Side-chain substitutions in a minibinder against a Fulvivirga polysaccharide deacetylase family protein

The binder covered a patch of strands bearing aromatic and polar side chains, together with nearby loops and helices and part of the N-terminal segment of its target, a polysaccharide deacetylase family protein from Fulvivirga. All structures were predicted, and every outcome was computed from their interfaces rather than measured.

Target sequence: MTERKYFPIKNHIYQLILFLIVVAGCAGPSGKQVEAQGIANGRKSITCFVYHRFGDEKYPSTNVDVSTFEKHIQYLKDEEFEILTLSNAIEYLKYSSKERKIAVITVDDGYKSFQTGAMPILKKHGVSATLFVNTETVGGSSYMTWEGIKEVMDQGIEIGNHSHSHGYFLNYEETIRYKHFQSDVAQAQKLFKQHLSLTPTVFAYPYGEYDKEMESIIKEMGFIGAVAQNSGVMNSSSDFYAIPRFPMASSYASLNGFKEKAKMQTLFVQSEVPDKHLLKNGNPPELKVAFKSEDLQINNLQCFIQGGECDMKVVKTDSIVEISVKSKEILKRRRTLYTLTVPSKDGAWHWFSHLWVMPSIKE

Starting binder sequence: MTLLEFLETLNKEELDQFWIEMQQTFFGMELQLEALHEDTGDDELSDDLIELSAAFEEFDEDFEEVRDYYNASQ

Folding the sequences together gives this model.
Amino acid sequence: MTERKYFPIKNHIYQLILFLIVVAGCAGPSGKQVEAQGIANGRKSITCFVYHRFGDEKYPSTNVDVSTFEKHIQYLKDEEFEILTLSNAIEYLKYSSKERKIAVITVDDGYKSFQTGAMPILKKHGVSATLFVNTETVGGSSYMTWEGIKEVMDQGIEIGNHSHSHGYFLNYEETIRYKHFQSDVAQAQKLFKQHLSLTPTVFAYPYGEYDKEMESIIKEMGFIGAVAQNSGVMNSSSDFYAIPRFPMASSYASLNGFKEKAKMQTLFVQSEVPDKHLLKNGNPPELKVAFKSEDLQINNLQCFIQGGECDMKVVKTDSIVEISVKSKEILKRRRTLYTLTVPSKDGAWHWFSHLWVMPSIKE
Amino acid sequence: MTLLEFLETLNKEELDQFWIEMQQTFFGMELQLEALHEDTGDDELSDDLIELSAAFEEFDEDFEEVRDYYNASQ
Repeated sequence: MTERKYFPIKNHIYQLILFLIVVAGCAGPSGKQVEAQGIANGRKSITCFVYHRFGDEKYPSTNVDVSTFEKHIQYLKDEEFEILTLSNAIEYLKYSSKERKIAVITVDDGYKSFQTGAMPILKKHGVSATLFVNTETVGGSSYMTWEGIKEVMDQGIEIGNHSHSHGYFLNYEETIRYKHFQSDVAQAQKLFKQHLSLTPTVFAYPYGEYDKEMESIIKEMGFIGAVAQNSGVMNSSSDFYAIPRFPMASSYASLNGFKEKAKMQTLFVQSEVPDKHLLKNGNPPELKVAFKSEDLQINNLQCFIQGGECDMKVVKTDSIVEISVKSKEILKRRRTLYTLTVPSKDGAWHWFSHLWVMPSIKE
Repeated sequence: MTLLEFLETLNKEELDQFWIEMQQTFFGMELQLEALHEDTGDDELSDDLIELSAAFEEFDEDFEEVRDYYNASQ
């Protein structure tokens, strides 16, 4: 039996806050000005948010209250964000030199609550979104029908491919994995053409699990981009076949958390070793990344590991920061993120994550 | 001493550094509590995350008030 009684987190939170107040006061005034001059007003970093269910309290881990979702949309509108479809955001990043404030709303799985909960809000505010549909589920009891999908499409919702089966493709042996993946995605494309006269141009990896060969397949099939579920944002230098997203469900959907993620900037890594996500050798795994130091506050660089402690070693040269990140404990989850955060001198946060997948751990 | 009164004792550099440390503490707490919630299915952890977010919103409001004072007086 796992223990369910944890010490009240409230007491730990307040003790940590009080400790940080004391440490910050004792850090003493260096008297140095560290604020960057000329804080930029425009950004090319674009946050993609991912939602699943709207107003469906039976599934709290994937649900957002409809009223909370409206607060998210209202915040974006009040802050003068343009809310684009994923494909239009990708086109902007590839081809435009204009500075625009852009956010992308994405929704996975084609649940009926998208149509009943989210669409009234999107219509009220005159904003678009991208809906990723796994075609095997269409017409199921909790899922949209083809007629419902056509209706939201006709109202300006972009439809994206979320595979046919929504399977765990990394569970397949490597010798058959990619044939199964390509065939499954192709089956979904066939059904979209049959029912909607549509060939989707954007894809979402089931469970956010992917590798480089899956990226190549999606590109060769004519998609212009694909989203994962590892946390982060995209910019014009990003891999458009591995776009990170911030989840919005339950406590992650708080308005404060949403505001922070909407303002997030990419931490662009020039190298990432390994560039693979399957954990094959050595648990806990080591991740090595390099990025330009530019205007980043490297003394405030932090790493986080889901369910564990991070061990980080930093080597800085004139213009390049090299980092080695390793969990202090073995990874026990099917999916684990290694996360890096660092502020720039102007106070903006930069975010990078790397996904590890252990297919031997079944869900 | 209230949190606002404490923040008002900091110079701009100290204030900015304190906010950075608090924000990264929130990032770490959010990530760990979500992982624990996913592992245990304990919905009381979701309530704790809501409470944490509310506390950080109050901190952020106080911080913005002091920062606005510094920016206006420069």

The 74-residue minibinder had three helices, with helix 2 supplying most of the starting interface. Each mutant was made from the current lead and compared with it.

1. N11D with L52I was predicted to be tolerated, leaving the lead unchanged. Binder position 11, in a loop, had no stable contact with either side chain. In helix 3, Ile52 kept the leucine's contact with target Ile13 and also reached Ile9, without evident benefit.

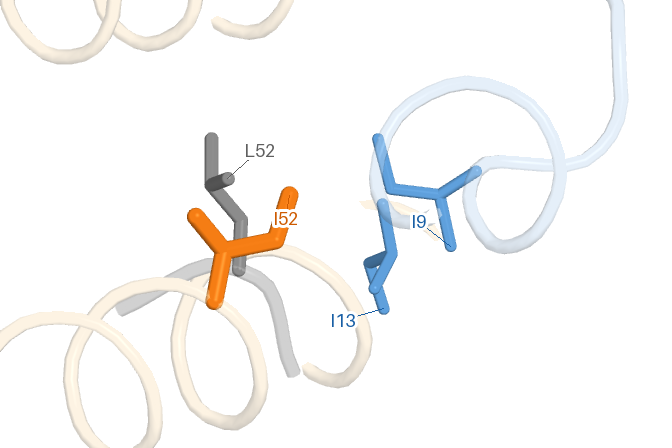
L52I beside target Ile9 and Ile13, with the old side chain gray, the new one orange and target residues blue. These views use one predicted model apiece and draw its polar contacts as dashes; the discussion ignores those that don't recur across predictions.

2. The mutant carrying Q32R and A35Y ranked lower. In helix 2, Gln32 had hydrogen-bonded to the target backbone at Ile305, Gly307 and Gly308, whereas arginine found no lasting partner. Tyr35 added target Ile305 to the alanine's contact with Gln306. Losing an amide suited to exposed backbone was a plausible cause, although the bulky tyrosine may have contributed.

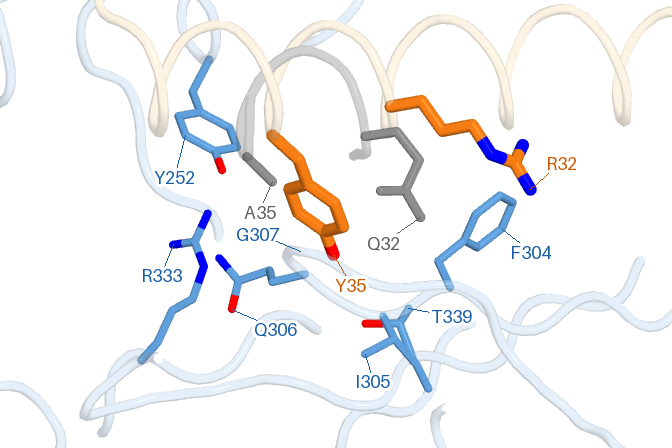
Q32R and A35Y near target Ile305, Gln306 and Gly307.

3. E13D and E14A made no appreciable difference in silico and were not retained. At the start of helix 2, Glu13 had only grazed target Lys32 and Val34, while Glu14 had rested on Pro29. Neither replacement held a contact, suggesting that these interactions mattered little in this pose.

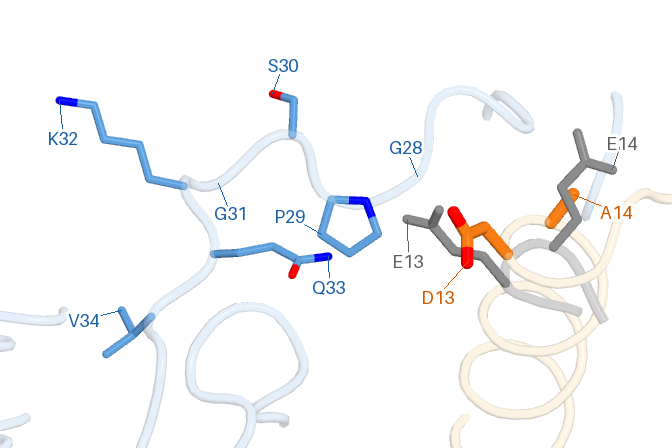
E13D and E14A beside the target stretch from Gly28 to Val34.

4. Combining Q23F with I50V gave a predicted loss. In helix 2, Phe23 lay against target Glu260 and Trp349, as glutamine had, while the shorter Val50 in helix 3 no longer reached Ser251. Binder Gln24 also lost its bond to the backbone of target Thr341. A nonpolar ring may have been a poor neighbor for a carboxylate, but the two effects were not separated.

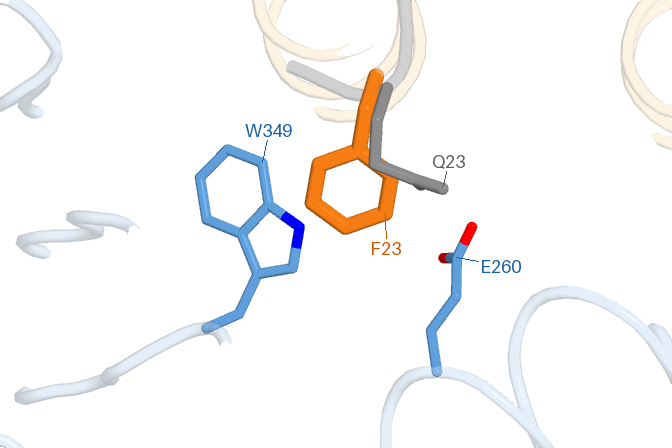
Q23F with target Glu260 and Trp349.

5. F6L together with F27L underperformed in silico. Position 6 in helix 1 still touched target Ile21. In helix 2, Leu27 retained target Thr341, Trp349 and Trp351 but gave up the phenylalanine's contacts with Met264 and Phe304. The smaller side chain probably filled this largely aromatic site less well.

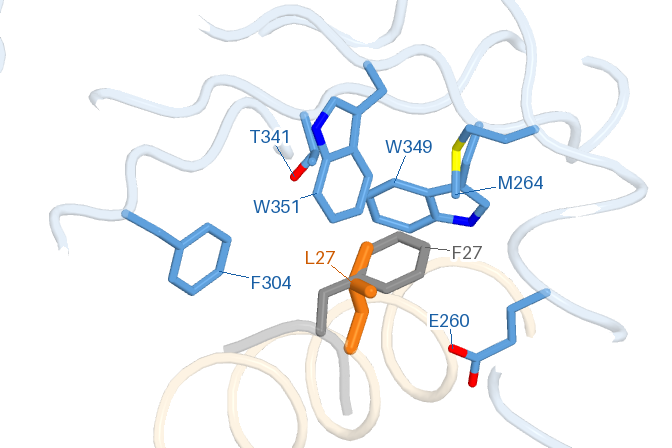
F27L among target Met264, Phe304, Thr341, Trp349 and Trp351.

6. F27W and E30Q, both in helix 2, produced a predicted gain, and this mutant became the current lead. Trp27 kept the old ring's packing partners except target Phe304 and added a hydrogen bond to Glu260, which an indole NH can donate and a phenyl ring cannot. Gln30 exchanged the glutamate's salt bridge with target Lys261 for hydrogen bonds to Ser251 and packing against Tyr252. Binder Gln23 also bonded to target Glu260 in the shifted pose. Either substitution, or both, could have supplied the advantage.

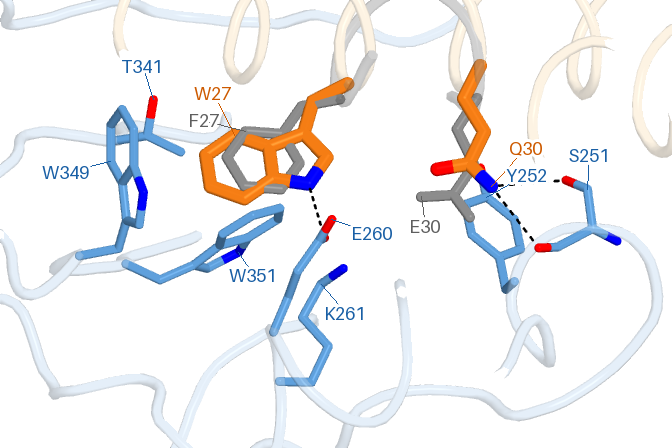
F27W and E30Q with target Ser251, Tyr252, Glu260, Lys261, Trp349 and Trp351.

7. E13F paired with F59L was predicted to be severely damaging. Glu13 in helix 2 had merely brushed target Gln33, and Phe59 in helix 3 had lacked a consistent partner on the target. The mutant could not be placed reliably, so contacts did not explain the loss.

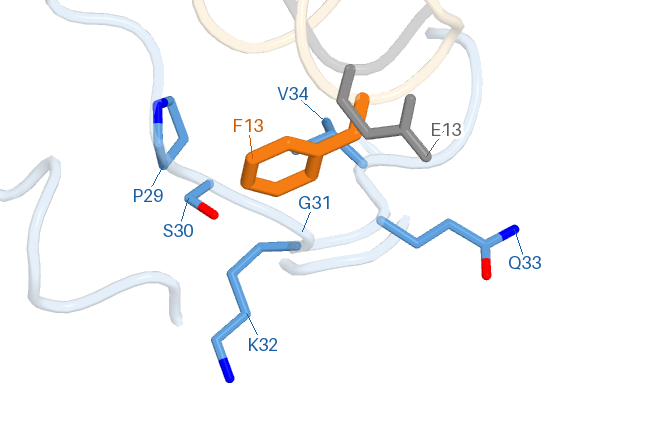
E13F laid onto the earlier design's pose, near target Pro29 to Val34.

8. With S53T and E58F in helix 3, the mutant outperformed the current lead in silico and replaced it. Thr53 lost the serine's faint contacts with target Ser251 and Ser254. Phe58 settled against target Asn11, whereas glutamate had only skimmed Phe7. The binder also shifted, bringing its Phe6 against target Lys5, Tyr6 and Phe7. This new packing by helix 1 may have mattered as much as either local change.

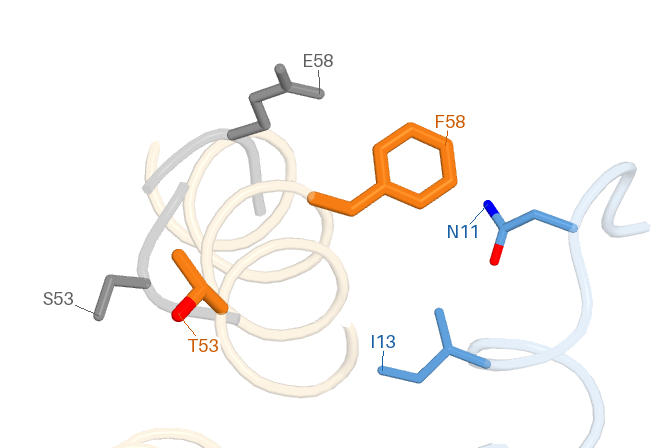
E58F and S53T with target Asn11 and Ile13, the old binder laid onto the new pose.

9. L31Y plus E57D was inferior by the score. Leu31 in helix 2 had nestled against target Phe304, Ile305 and Gln306; tyrosine kept only Gln306 of these and reached Tyr252 and Trp351. In helix 3, Asp57 gained a hydrogen bond to target Asn256 where glutamate had been unengaged. That bond apparently did not offset the altered packing, which included lost contacts between helix 1 and the target's N-terminal loop.

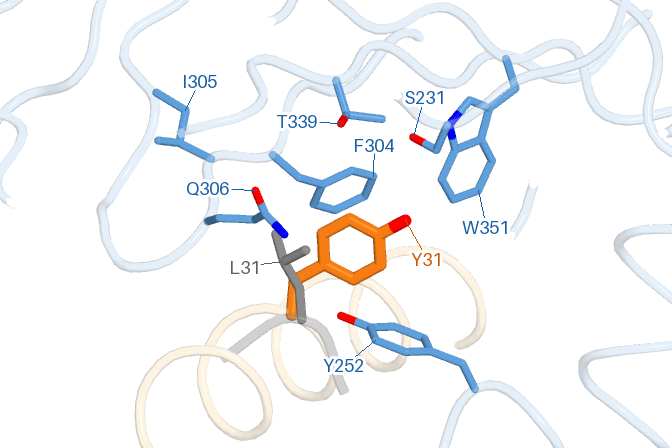
L31Y among target Tyr252, Phe304, Ile305, Gln306 and Trp351.

10. L10F and Q24M brought a large predicted loss. Gln24 in helix 2 had hydrogen-bonded to the backbone of target Asn300 and to both backbone and side chain of Thr341. Methionine still touched Gln302 and Trp349 but, lacking an amide, made none of those bonds. This was a likely cause, although binder loop position 10 also moved from target Lys5 to Ala24, and helix 1 lost contacts.

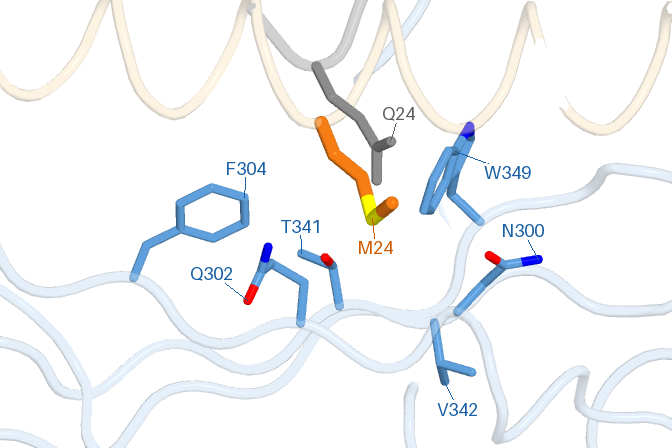
Q24M with target Asn300, Gln302, Phe304, Thr341 and Trp349.

11. The helix 3 substitutions F56W and R67W ranked below the current lead. Position 56 traded packing against target Ser251 for a hydrogen bond to Glu260. Arg67 had formed a salt bridge with that glutamate and leaned on Asn256, and tryptophan did neither. The neutral bond may have been a poor exchange for the charge pair, and helix 1 again lost N-terminal contacts.

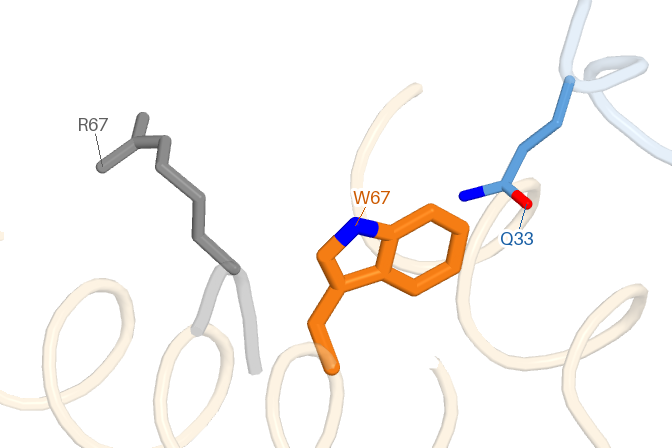
R67W with target Gln33, the old binder laid onto the new pose.

12. T25S with L31Y, both in helix 2, was predicted to be damaging. Ser25 gave up only a marginal contact with target Ile17. Tyr31 held target Gln306 but lost Phe304 and Ile305, and helix 1 slipped from its contacts on the N-terminal loop. Because the threonine had done little at the interface, tyrosine was the likelier cause.

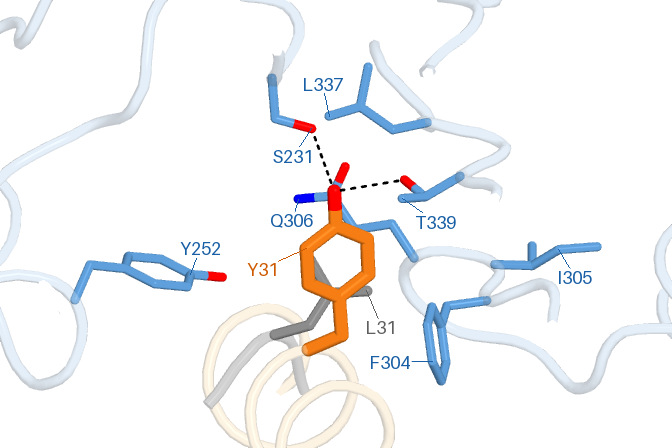
L31Y near target Phe304, Ile305, Gln306, Leu337 and Thr339.

13. Introducing Q23R and M29Q into helix 2 lowered the ranking. Arg23 stayed against target Trp349 and replaced the glutamine's hydrogen bond to Glu260 with a salt bridge. Gln29 lightly touched target Leu16, where methionine had made no regular contact. These local changes offered no clear explanation, though the accompanying loss of helix 1 contacts may have contributed.

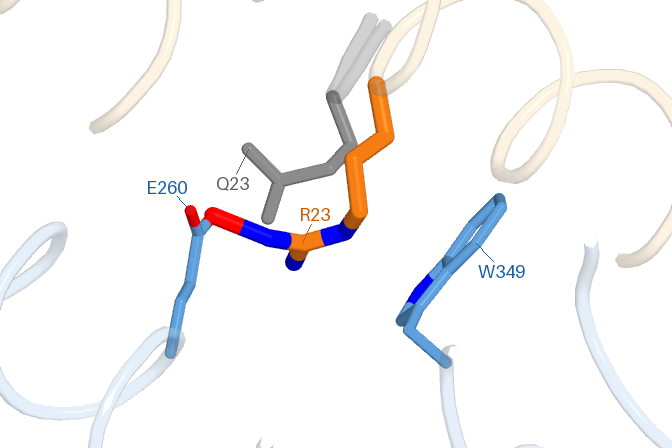
Q23R with target Glu260 and Trp349.

14. E21D combined with L31Y underperformed the current lead in silico. In helix 2, the shorter Asp21 lost the salt bridge to target Arg4. Tyr31 touched target Tyr252, Phe304, Gln306 and Trp351 but not Ile305, and helix 1 contacts were lost once more. Every Tyr31 mutant had left Ile305 and ranked lower, suggesting that leucine fitted better, although L31Y was never tested alone.

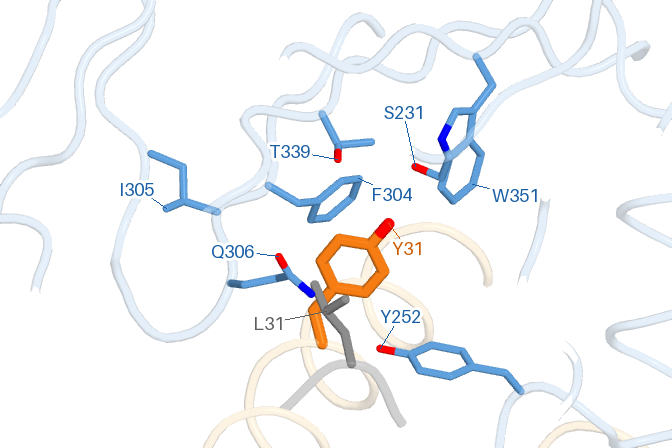
L31Y with target Tyr252, Phe304, Ile305, Gln306 and Trp351.

The best design was mutant 8, which carried F27W, E30Q, S53T and E58F. It ranked far above the starting binder, and its interface was predicted with confidence.

Final binder sequence: MTLLEFLETLNKEELDQFWIEMQQTFWGMQLQLEALHEDTGDDELSDDLIELTAAFEFFDEDFEEVRDYYNASQ

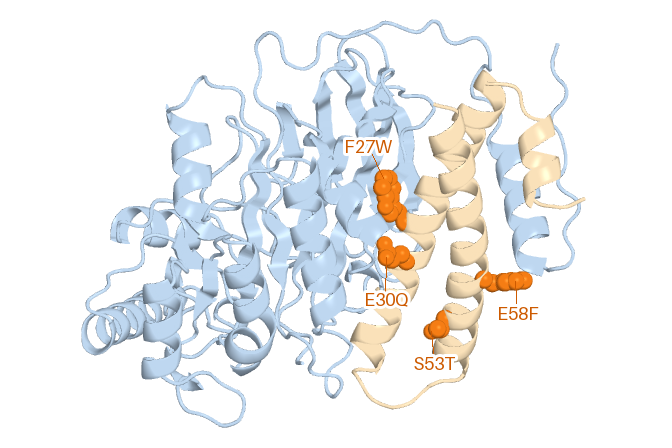
The final complex, with the target pale blue, the binder pale orange and side chains that differ from the start as orange spheres.

Overall, the predictions favored an interface carried by helix 2. Its nonpolar packing came from Ile20 against target Pro343 and Trp349, a large aromatic at position 27 beside target Trp349 and Trp351, and a compact leucine at 31 against Phe304 and Ile305. Glutamines at binder positions 23, 24, 30 and 32 supplied hydrogen bonds, those at 24 and 32 largely to target backbone. Acidic side chains at 21, 38 and 39 paired with target arginines, and binder Arg67 paired with target Glu260. The preferred pose also placed binder Phe6 and Phe58 on the target's N-terminal loop.

With the caution that substitutions always came in pairs, the predictions disfavored replacing the amides at 23, 24 or 32, shrinking position 27, and placing tyrosine at 31 or tryptophan at 67. Mutants that gained a local contact while drawing helix 1 away from the N-terminal loop consistently ranked lower.